A tyrosine on one helix of the target, a carboxymuconolactone decarboxylase-like domain-containing protein, lay among aliphatic side chains in a site bordered by lysines, an arginine and several acidic residues. A 63-residue minibinder was modelled against this surface. The structures and the effects on binding all came from a structure prediction model, and are best read as plausible estimates rather than measurements.

The target sequence was: MNQNKNVVALDLPIPEIKDMPEDTQKYFQICQEKLGMIPNVLTAYSQNLKQLEGFTRLYNELMLGEGELSKLEREMVAVVVSSENKCYYCLVAHGAAVRVLSGDSELGEHMVMNYRSARLDTRQRAMLDFASHLTRSPATVTEEHIQALRDAGLSDRAIWDLSNLIGFYNMSNRVAIASDMQPNPEYHSQTR

The starting binder sequence was: RRHMTSREVDPDDDDQVSKLSDEAKALVKELKETGDENAVYESDDVVLFKWGGVWQVMDFYDN

Predicted starting complex, target first:
Amino acid sequence: MNQNKNVVALDLPIPEIKDMPEDTQKYFQICQEKLGMIPNVLTAYSQNLKQLEGFTRLYNELMLGEGELSKLEREMVAVVVSSENKCYYCLVAHGAAVRVLSGDSELGEHMVMNYRSARLDTRQRAMLDFASHLTRSPATVTEEHIQALRDAGLSDRAIWDLSNLIGFYNMSNRVAIASDMQPNPEYHSQTR
Amino acid sequence: RRHMTSREVDPDDDDQVSKLSDEAKALVKELKETGDENAVYESDDVVLFKWGGVWQVMDFYDN
């Protein structure tokens, strides 16, 4: 059995860390030392280093860059998109992030199962309604959907950022599902 | 249970550097003093290193 079976169900040429470029080796070593693991999504992308760079740069900008959405709100969007697409890896990883950032395991379980049952403020509900709608039925988005976001207090820049975030997770969910990507076991125990 | 954030930084852009934590600023200062672009600069909670030609500030924190 090759190393791929613990990460993805595809036969991919995932390099040994020592065979990666020196700066990528450092990145993975930092993950191992500081997080106690190398996230399996990064391992899966390492078979194509340009994709790994593109994925991580876009992820970092969308999830951690400056903007009006809080880190918790961005993780909530990730969970709602992933719940609509039923992406196991993404629900495990980002469900953990919601639990950690909110300090509220019950909120995390509501978000994974059905965000509509969660206690959310008006802005958050508008954002997550849009995340669900854009994921399920993108062709039916109208100006009225956009105006509902503005009415809930989002600037046009925030709506742009939200839309990119939703699109990113739709892409990431599909890749993870198609490859049967396995979440690192450590995610399951975080903040339980 | 550590969490990680990562952002790109240009160490020669004073505006970007001014927005960094004091820990990260100290690592940028160390980089400028040593000039070693291949080194990993780190403190308790922050790592500064070059990846894909771009400097990364990685912050690690507990909740």
């Amino acid at each position: 059995m090759n190393q791929n079976k613990n990460v993805v169900a595809l036969d991919l040429p995932i390099p040994e860390i020592k065979d990666m470029p020196e700066d990528t080796q450092k990145y993975f070593q930092i993950c191992q030392e500081k997080l106690g693991m190398i996230p399996n999504v990064l391992t899966a992308y390492s078979q194509n280093l340009k994709q790994l760079e593109g994925f991580t740069r876009l992820y970092n900008e969308l999830m951690l860059g400056e903007g009006e959405l809080s880190k918790l709100e961005r993780e909530m969007v990730a969970v709602v998109v992933s719940s609509e697409n039923k992406c196991y890896y993404c629900l495990v990883a980002h469900g953990a992030a919601v639990r950690v950032l909110s300090g509220d395991s019950e909120l995390g379980e509501h978000m994974v199962m059905n965000y509509r049952s969660a206690r959310l403020d008006t802005r958050q509900r508008a954002m997550l309604d849009f995340a669900s709608h854009l994921t399920r039925s993108p062709a039916t988005v109208t100006e009225e959907h956009i105006q509902a976001l503005r009415d809930a207090g989002l600037s046009d820049r925030a709506i742009w950022d939200l839309s990119n975030l939703i699109g990113f997770y739709n892409m990431s969910n599909r890749v993870a599902i198609a490859s049967d990507m396995q979440p690192n076991p450590e995610y399951h125990s975080q903040t339980r | 249970r550590r969490h990680m954030t990562s952002r790109e930084v240009d160490p020669d852009d004073d505006d970007q550097v001014s927005k960094l934590s004091d820990e990260a600023k100290a690592l940028v200062k160390e980089l400028k003093e040593t000039g070693d672009e291949n080194a990993v600069y780190e403190s308790d909670d922050v790592v500064l290193f070059k990846w894909g030609g771009v400097w990364q500030v990685m912050d690690f924190y507990d909740n």

The binder presented three strands to the target's helices, with its Phe49, Trp51 and Met58 gathered around that tyrosine, Tyr27. Each trial made one or two substitutions in the best binder so far, termed the baseline, and these were kept only if the variant ranked above it.

In the first trial, serine 6 to phenylalanine yielded a binder predicted to grip the target about as firmly as the baseline. The serine, on the first strand, had only grazed target Asn60 and Leu64, whereas the ring rested against Tyr27 and Asn60. The added packing brought no evident benefit.

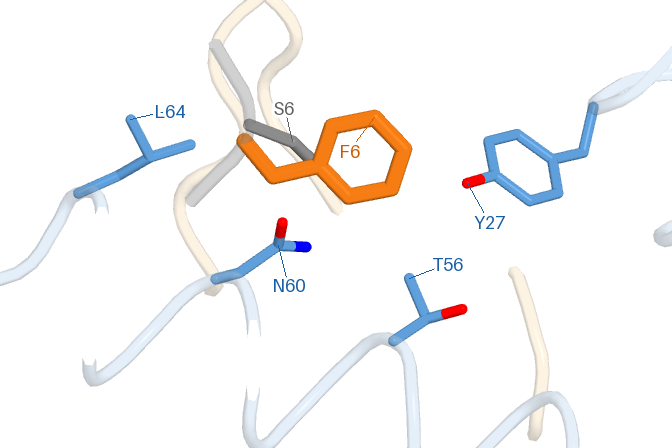
Serine 6 to phenylalanine, with the old side chain in gray, the new in orange, and target Tyr27, Thr56, Asn60 and Leu64 in blue. Here and below, any dashes link polar atoms that lie close in one sampled model; the description keeps to bonds found in a majority of the models.

After arginine 2 to lysine and threonine 5 to leucine, the binder showed parity with the baseline in computed affinity. Leucine kept the threonine's contact with target Leu64 and also reached Lys71, although it could not pair with that charge. Binder position 2 remained positive and near target Lys34.

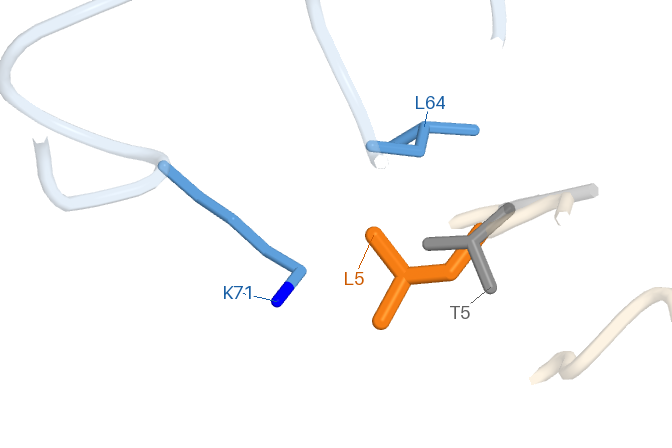
Threonine 5 to leucine, beside target Leu64 and Lys71.

For tryptophan 51 to serine with asparagine 63 to alanine, the predicted effect on binding was strongly unfavorable. The tryptophan, on the second strand, had nestled among target Asp23, Thr24, Tyr27, Leu52, Glu53 and Thr56 and hydrogen-bonded to Thr24, while the terminal asparagine had met Val100. The variant could not be placed reliably on the target. Loss of the large indole was the likelier cause, although neither substitution was tested alone.

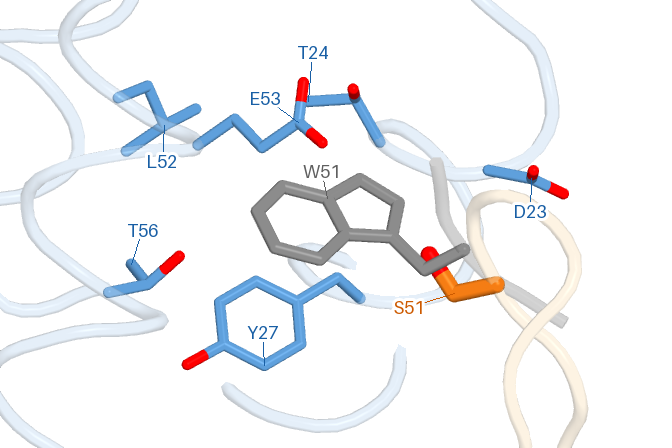
Tryptophan 51 to serine, with target Asp23, Thr24, Tyr27, Leu52, Glu53 and Thr56.

With serine 6 to isoleucine and glutamine 56 to valine, the modelled grip neither tightened nor loosened. Isoleucine lay against target Tyr27 and Asn60, making a backbone hydrogen bond to the latter, while binder position 56 gave up a marginal contact with Asn60. Hydrophobic bulk at position 6 again appeared to add little.

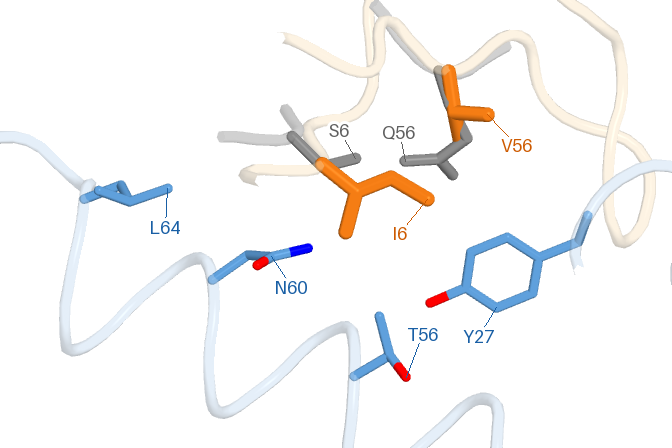
Serine 6 to isoleucine and glutamine 56 to valine, with target Tyr27, Thr56, Asn60 and Leu64.

Arginine 1 to glutamine with threonine 5 to aspartate gave a binder expected to hold the target more firmly, and it became the baseline. The aspartate stayed against target Leu64 and formed a salt bridge with Lys71, which also gained a hydrogen bond with binder Tyr61. The glutamine only brushed the target, but binder Arg2 no longer sat close to the like charge of target Lys34. Better charge complementarity plausibly explained the gain, to which either substitution could have contributed.

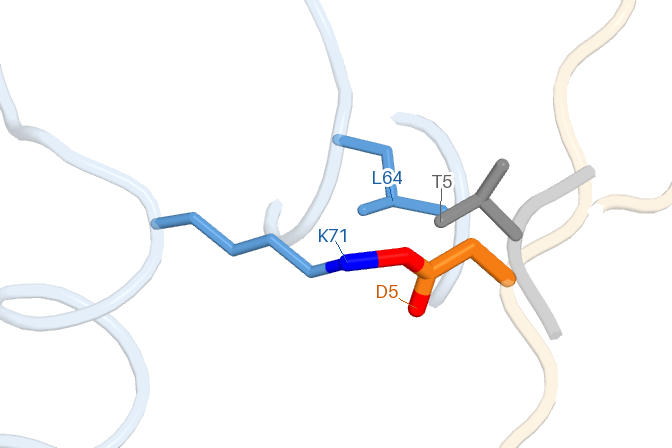
Threonine 5 to aspartate, beside target Leu64 and Lys71.

After aspartate 5 to glutamine and glutamine 56 to glycine, the binder showed a loss in predicted affinity. The new glutamine still touched target Leu64 and Lys71, but the salt bridge disappeared, as did the hydrogen bond from binder Tyr61. This supported a role for the negative charge, though glycine may also have destabilized the third strand.

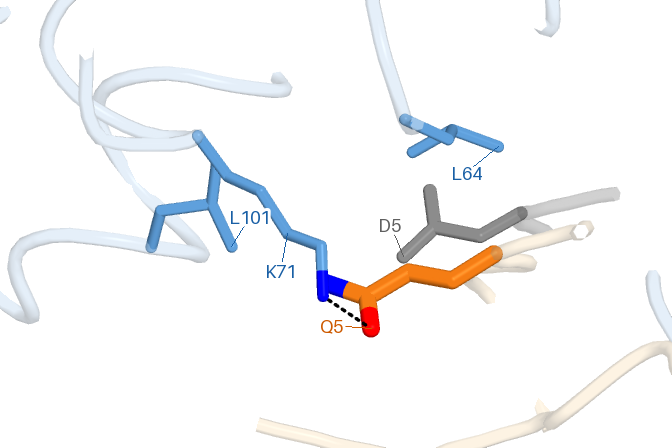
Aspartate 5 to glutamine, with target Leu64, Lys71 and Leu101.

For glutamine 1 to asparagine with lysine 19 to tyrosine, the computed verdict was unfavorable. The asparagine settled against target Gln190, but the tyrosine, on the binder's helix, found no lasting partner where the lysine had paired with target Glu66. Losing that salt bridge probably outweighed the new contact.

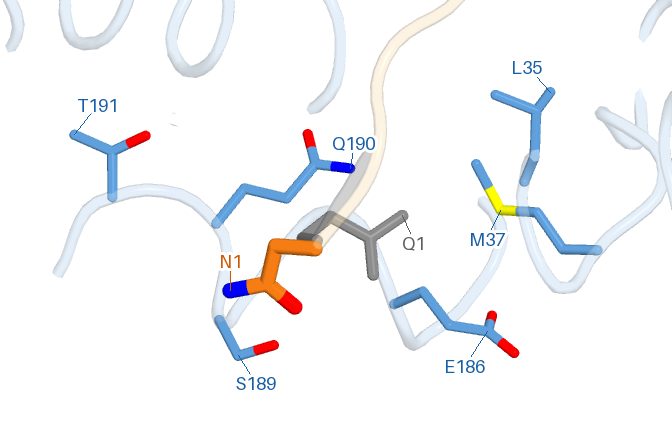
Glutamine 1 to asparagine, with target Leu35, Glu186, Ser189 and Gln190.

With phenylalanine 60 to glutamate, the predicted grip loosened. The ring, on the third strand, had covered target Ile30, Lys34 and Leu35, whereas the glutamate scarcely reached Lys34, and the backbone hydrogen bond between binder Ser43 and that lysine was lost. Despite its positive charge, this patch seemed to prefer a nonpolar partner, as the long aliphatic stem of lysine would allow.

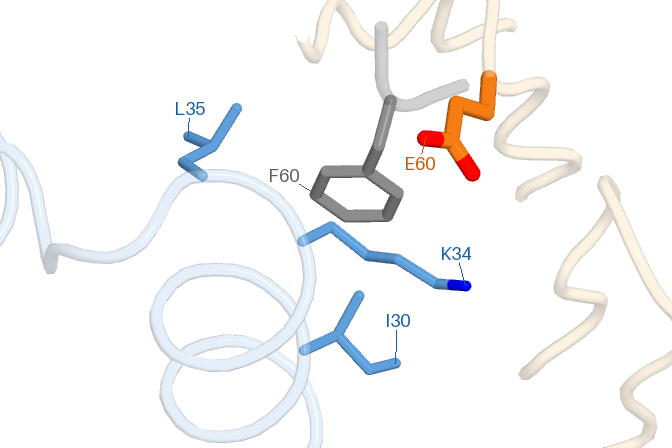
Phenylalanine 60 to glutamate, with target Ile30, Lys34 and Leu35.

Glutamate 8 to aspartate with phenylalanine 60 to alanine produced a binder modelled as gripping less firmly than the baseline. The shorter acid kept the salt bridge to target Arg57 but no longer lay along it, and the alanine touched target Lys34 without reaching Ile30 or Leu35. Both truncations removed packing, so either could have been responsible.

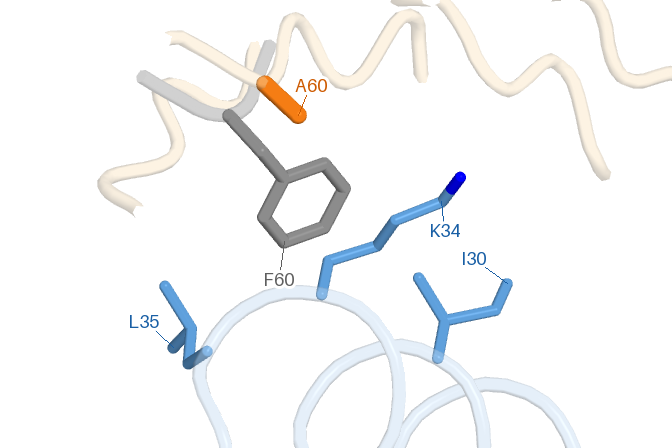
Phenylalanine 60 to alanine, with target Ile30, Lys34 and Leu35.

After arginine 2 to aspartate and phenylalanine 49 to tyrosine, computed affinity fell far below the baseline. The tyrosine retained target Tyr27 and Ile30 but lost Lys26, and binder position 2 moved from target Leu35 to Val100. Along the first strand, binder Met4 lost its packing with target Leu35, as did binder Asp5 and Arg7 with target Leu64. This suggested a displaced strand, which could not be assigned to either substitution.

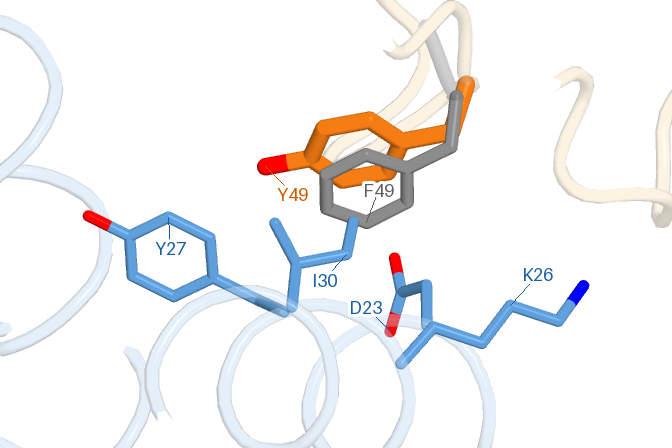
Phenylalanine 49 to tyrosine, with target Asp23, Lys26, Tyr27 and Ile30.

For valine 54 to phenylalanine, the predicted verdict was favorable, and the variant became the baseline. The valine, on the third strand, had hardly reached target Arg57, whereas the larger ring lay against it. Aromatic faces pack well on arginine's flat guanidinium group and aliphatic stem, which may explain the gain. A close approach between binder Glu42 and target Glu33 also disappeared.

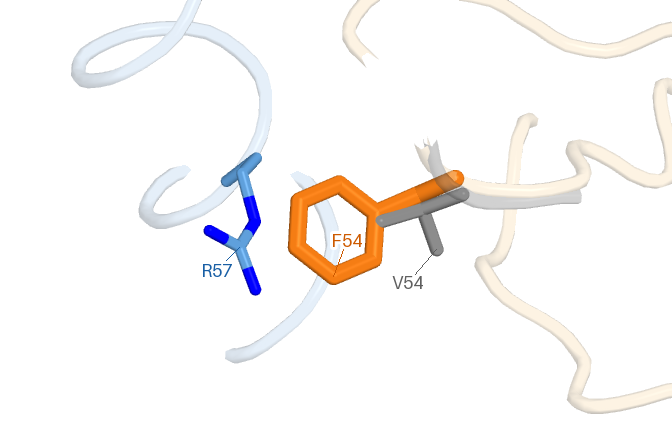
Valine 54 to phenylalanine, beside target Arg57.

With alanine 39 to tyrosine and phenylalanine 54 to aspartate, the modelled grip weakened. The loop tyrosine made no persistent contact, while the aspartate replaced packing on target Arg57 with a salt bridge. That arginine already paired with binder Glu8, so a second acid may have offered less than the ring had, although an effect of the tyrosine could not be excluded.

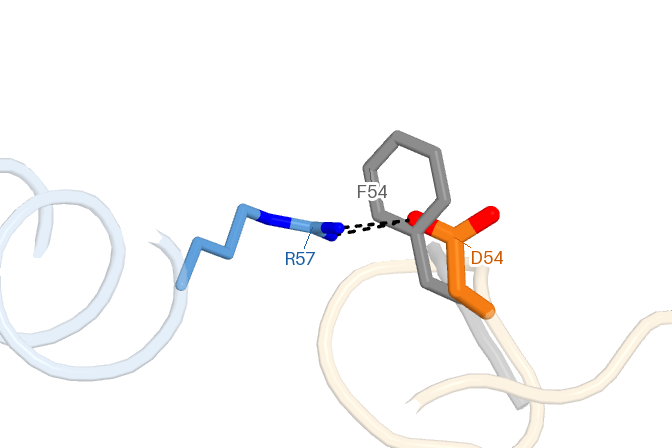
Phenylalanine 54 to aspartate, beside target Arg57.

Glutamine 1 to methionine yielded a binder expected to hold about as firmly as the baseline. The terminal residue left target Gln190 for glancing contacts with Lys34 and Leu35, and binder Ser43 and Val47 lost interactions with that lysine, apparently at little cost.

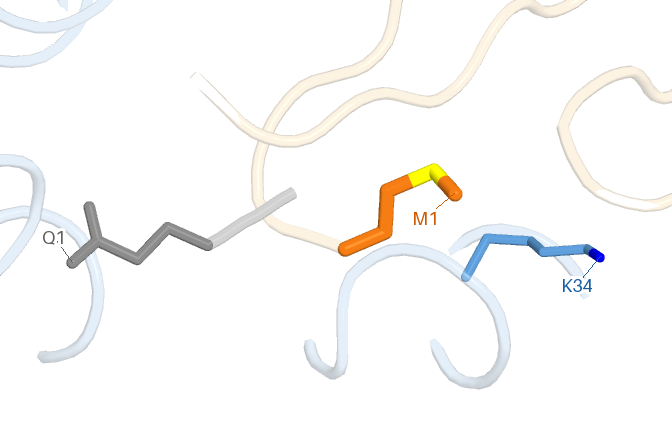
Glutamine 1 to methionine near target Lys34, with the old binder laid onto the new pose.

After serine 6 to glutamine and serine 43 to threonine, the binder showed a large gain in predicted affinity, and both substitutions entered the baseline. Where binder Ser6 had made a backbone hydrogen bond to target Asn60, the glutamine packed against Asn60 and Tyr27 and hydrogen-bonded to the tyrosine. The threonine preserved the backbone bond to target Lys34, and nearby binder Val40 gained contact with target Ile30. Since phenylalanine and isoleucine at position 6 had packed similarly without benefit, the bond to Tyr27 was an attractive explanation, but the threonine's share remained unresolved.

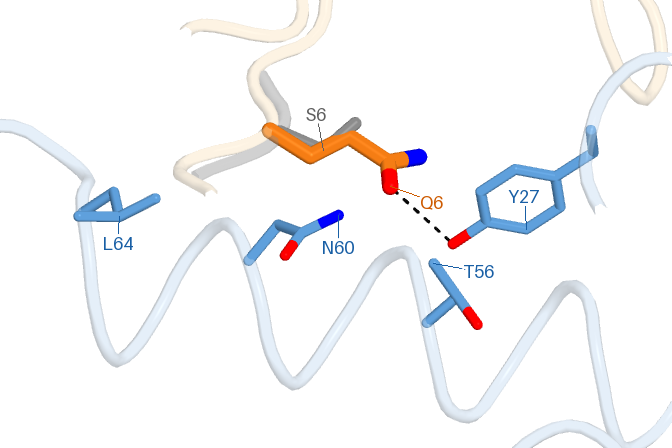
Serine 6 to glutamine, with target Tyr27, Thr56, Asn60 and Leu64.

For methionine 4 to histidine with glutamine 6 to valine, the computed effect was strongly unfavorable. The valine kept target Asn60 but lost both packing and hydrogen bonding with Tyr27. The histidine touched only target Leu35, where the flexible methionine had also reached Cys31. Both losses on the first strand may have mattered.

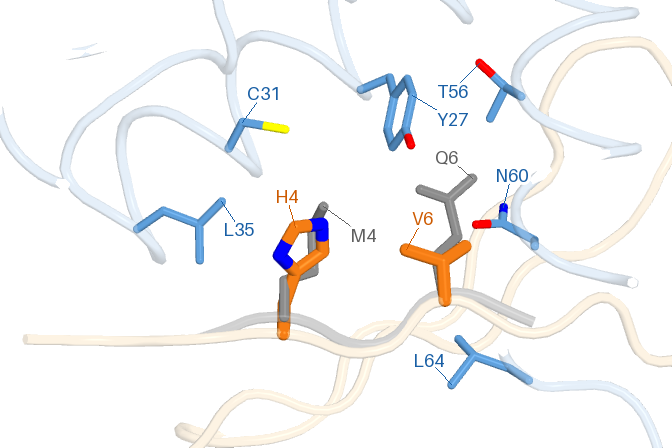
Glutamine 6 to valine and methionine 4 to histidine, with target Tyr27, Cys31, Leu35 and Asn60.

With glutamine 1 to isoleucine and glutamate 8 to phenylalanine, the predicted grip loosened greatly. The isoleucine maintained contact with target Gln190, though binder Arg2 slipped from target Leu35. The phenylalanine still lay against target Arg57 but could not form the salt bridge. As position 1 had tolerated methionine, the missing charge was the more probable cause.

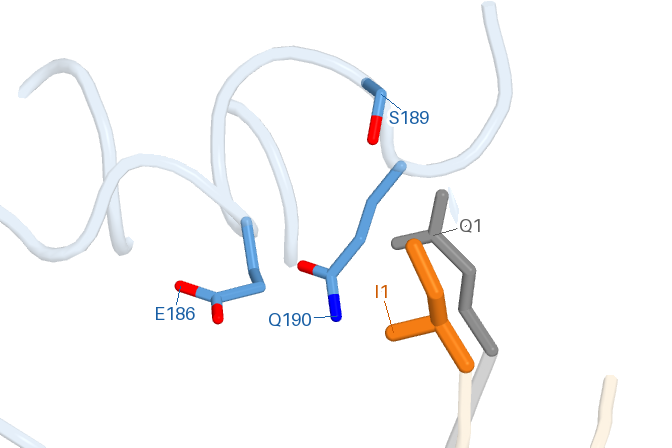
Glutamine 1 to isoleucine, with target Glu186, Ser189 and Gln190.

Asparagine 63 to phenylalanine gave a binder computed to grip about as firmly as the baseline. The terminal residue stayed on target Val100 and exchanged a hydrogen bond to Thr191 for packing against it, while binder Val40 lost touch with target Ile30. These changes appeared to balance.

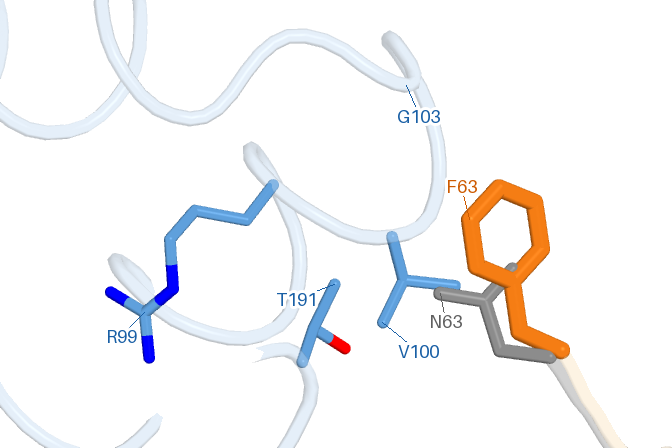
Asparagine 63 to phenylalanine, with target Arg99, Val100, Gly103 and Thr191.

After alanine 39 to glutamine and phenylalanine 60 to glutamine, the binder showed a large loss in expected affinity. Position 39 had no stable target contact before or after. At position 60, glutamine kept none of the ring's contacts with target Ile30, Lys34 and Leu35, and packing on target Lys26 and Arg57 also diminished. As in both earlier replacements of this phenylalanine, the loss of nonpolar coverage was the likely cause.

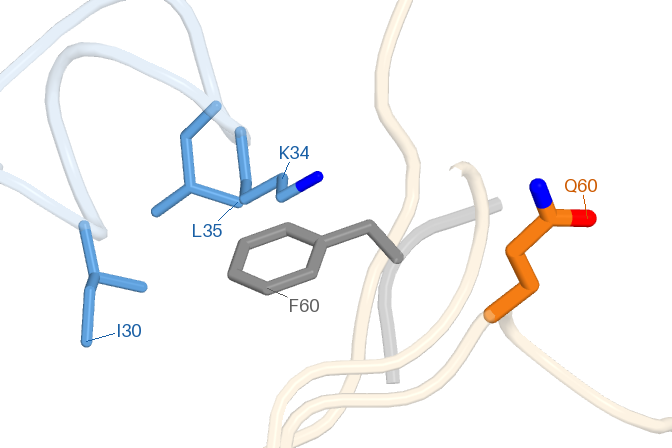
Phenylalanine 60 to glutamine, with target Ile30, Lys34 and Leu35.

The best design overall came from the fourteenth trial. It carried arginine 1 to glutamine, threonine 5 to aspartate, serine 6 to glutamine, serine 43 to threonine and valine 54 to phenylalanine. Its interface was confidently modelled, and it ranked far above the start in predicted binding.

Its sequence was: QRHMDQREVDPDDDDQVSKLSDEAKALVKELKETGDENAVYETDDVVLFKWGGFWQVMDFYDN

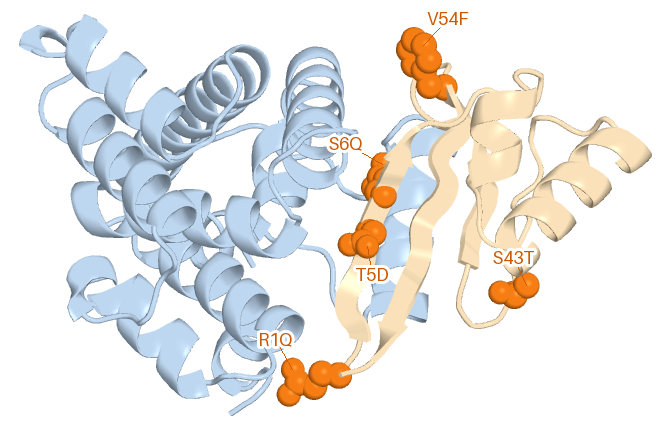
The final complex, with the target in pale blue, the binder in pale orange and the side chains that differ from the start as orange spheres.

Taken together, the predictions favored an aromatic core, with binder Trp51 among the residues around target Thr24 and Tyr27, binder Phe49 over target Lys26, Tyr27 and Ile30, and binder Phe60 on target Ile30, Lys34 and Leu35. Beside this core they favored methionine at binder position 4, a glutamine at 6 able to hydrogen-bond to target Tyr27, accompanied by threonine at 43, and a ring at 54 against target Arg57. At the rim they favored matched charges, with binder Asp5, Glu8 and Lys19 meeting target Lys71, Arg57 and Glu66, respectively. Of these preferences, only those at positions 54 and 60 were isolated by single substitutions. Hydrophobic replacements at the binder's termini or at position 6 offered no predicted gain. The changes to avoid, by the same predictions, were making the aromatic side chains smaller or more polar, even with an acid facing a basic target residue, and removing the charges that formed the rim's salt bridges.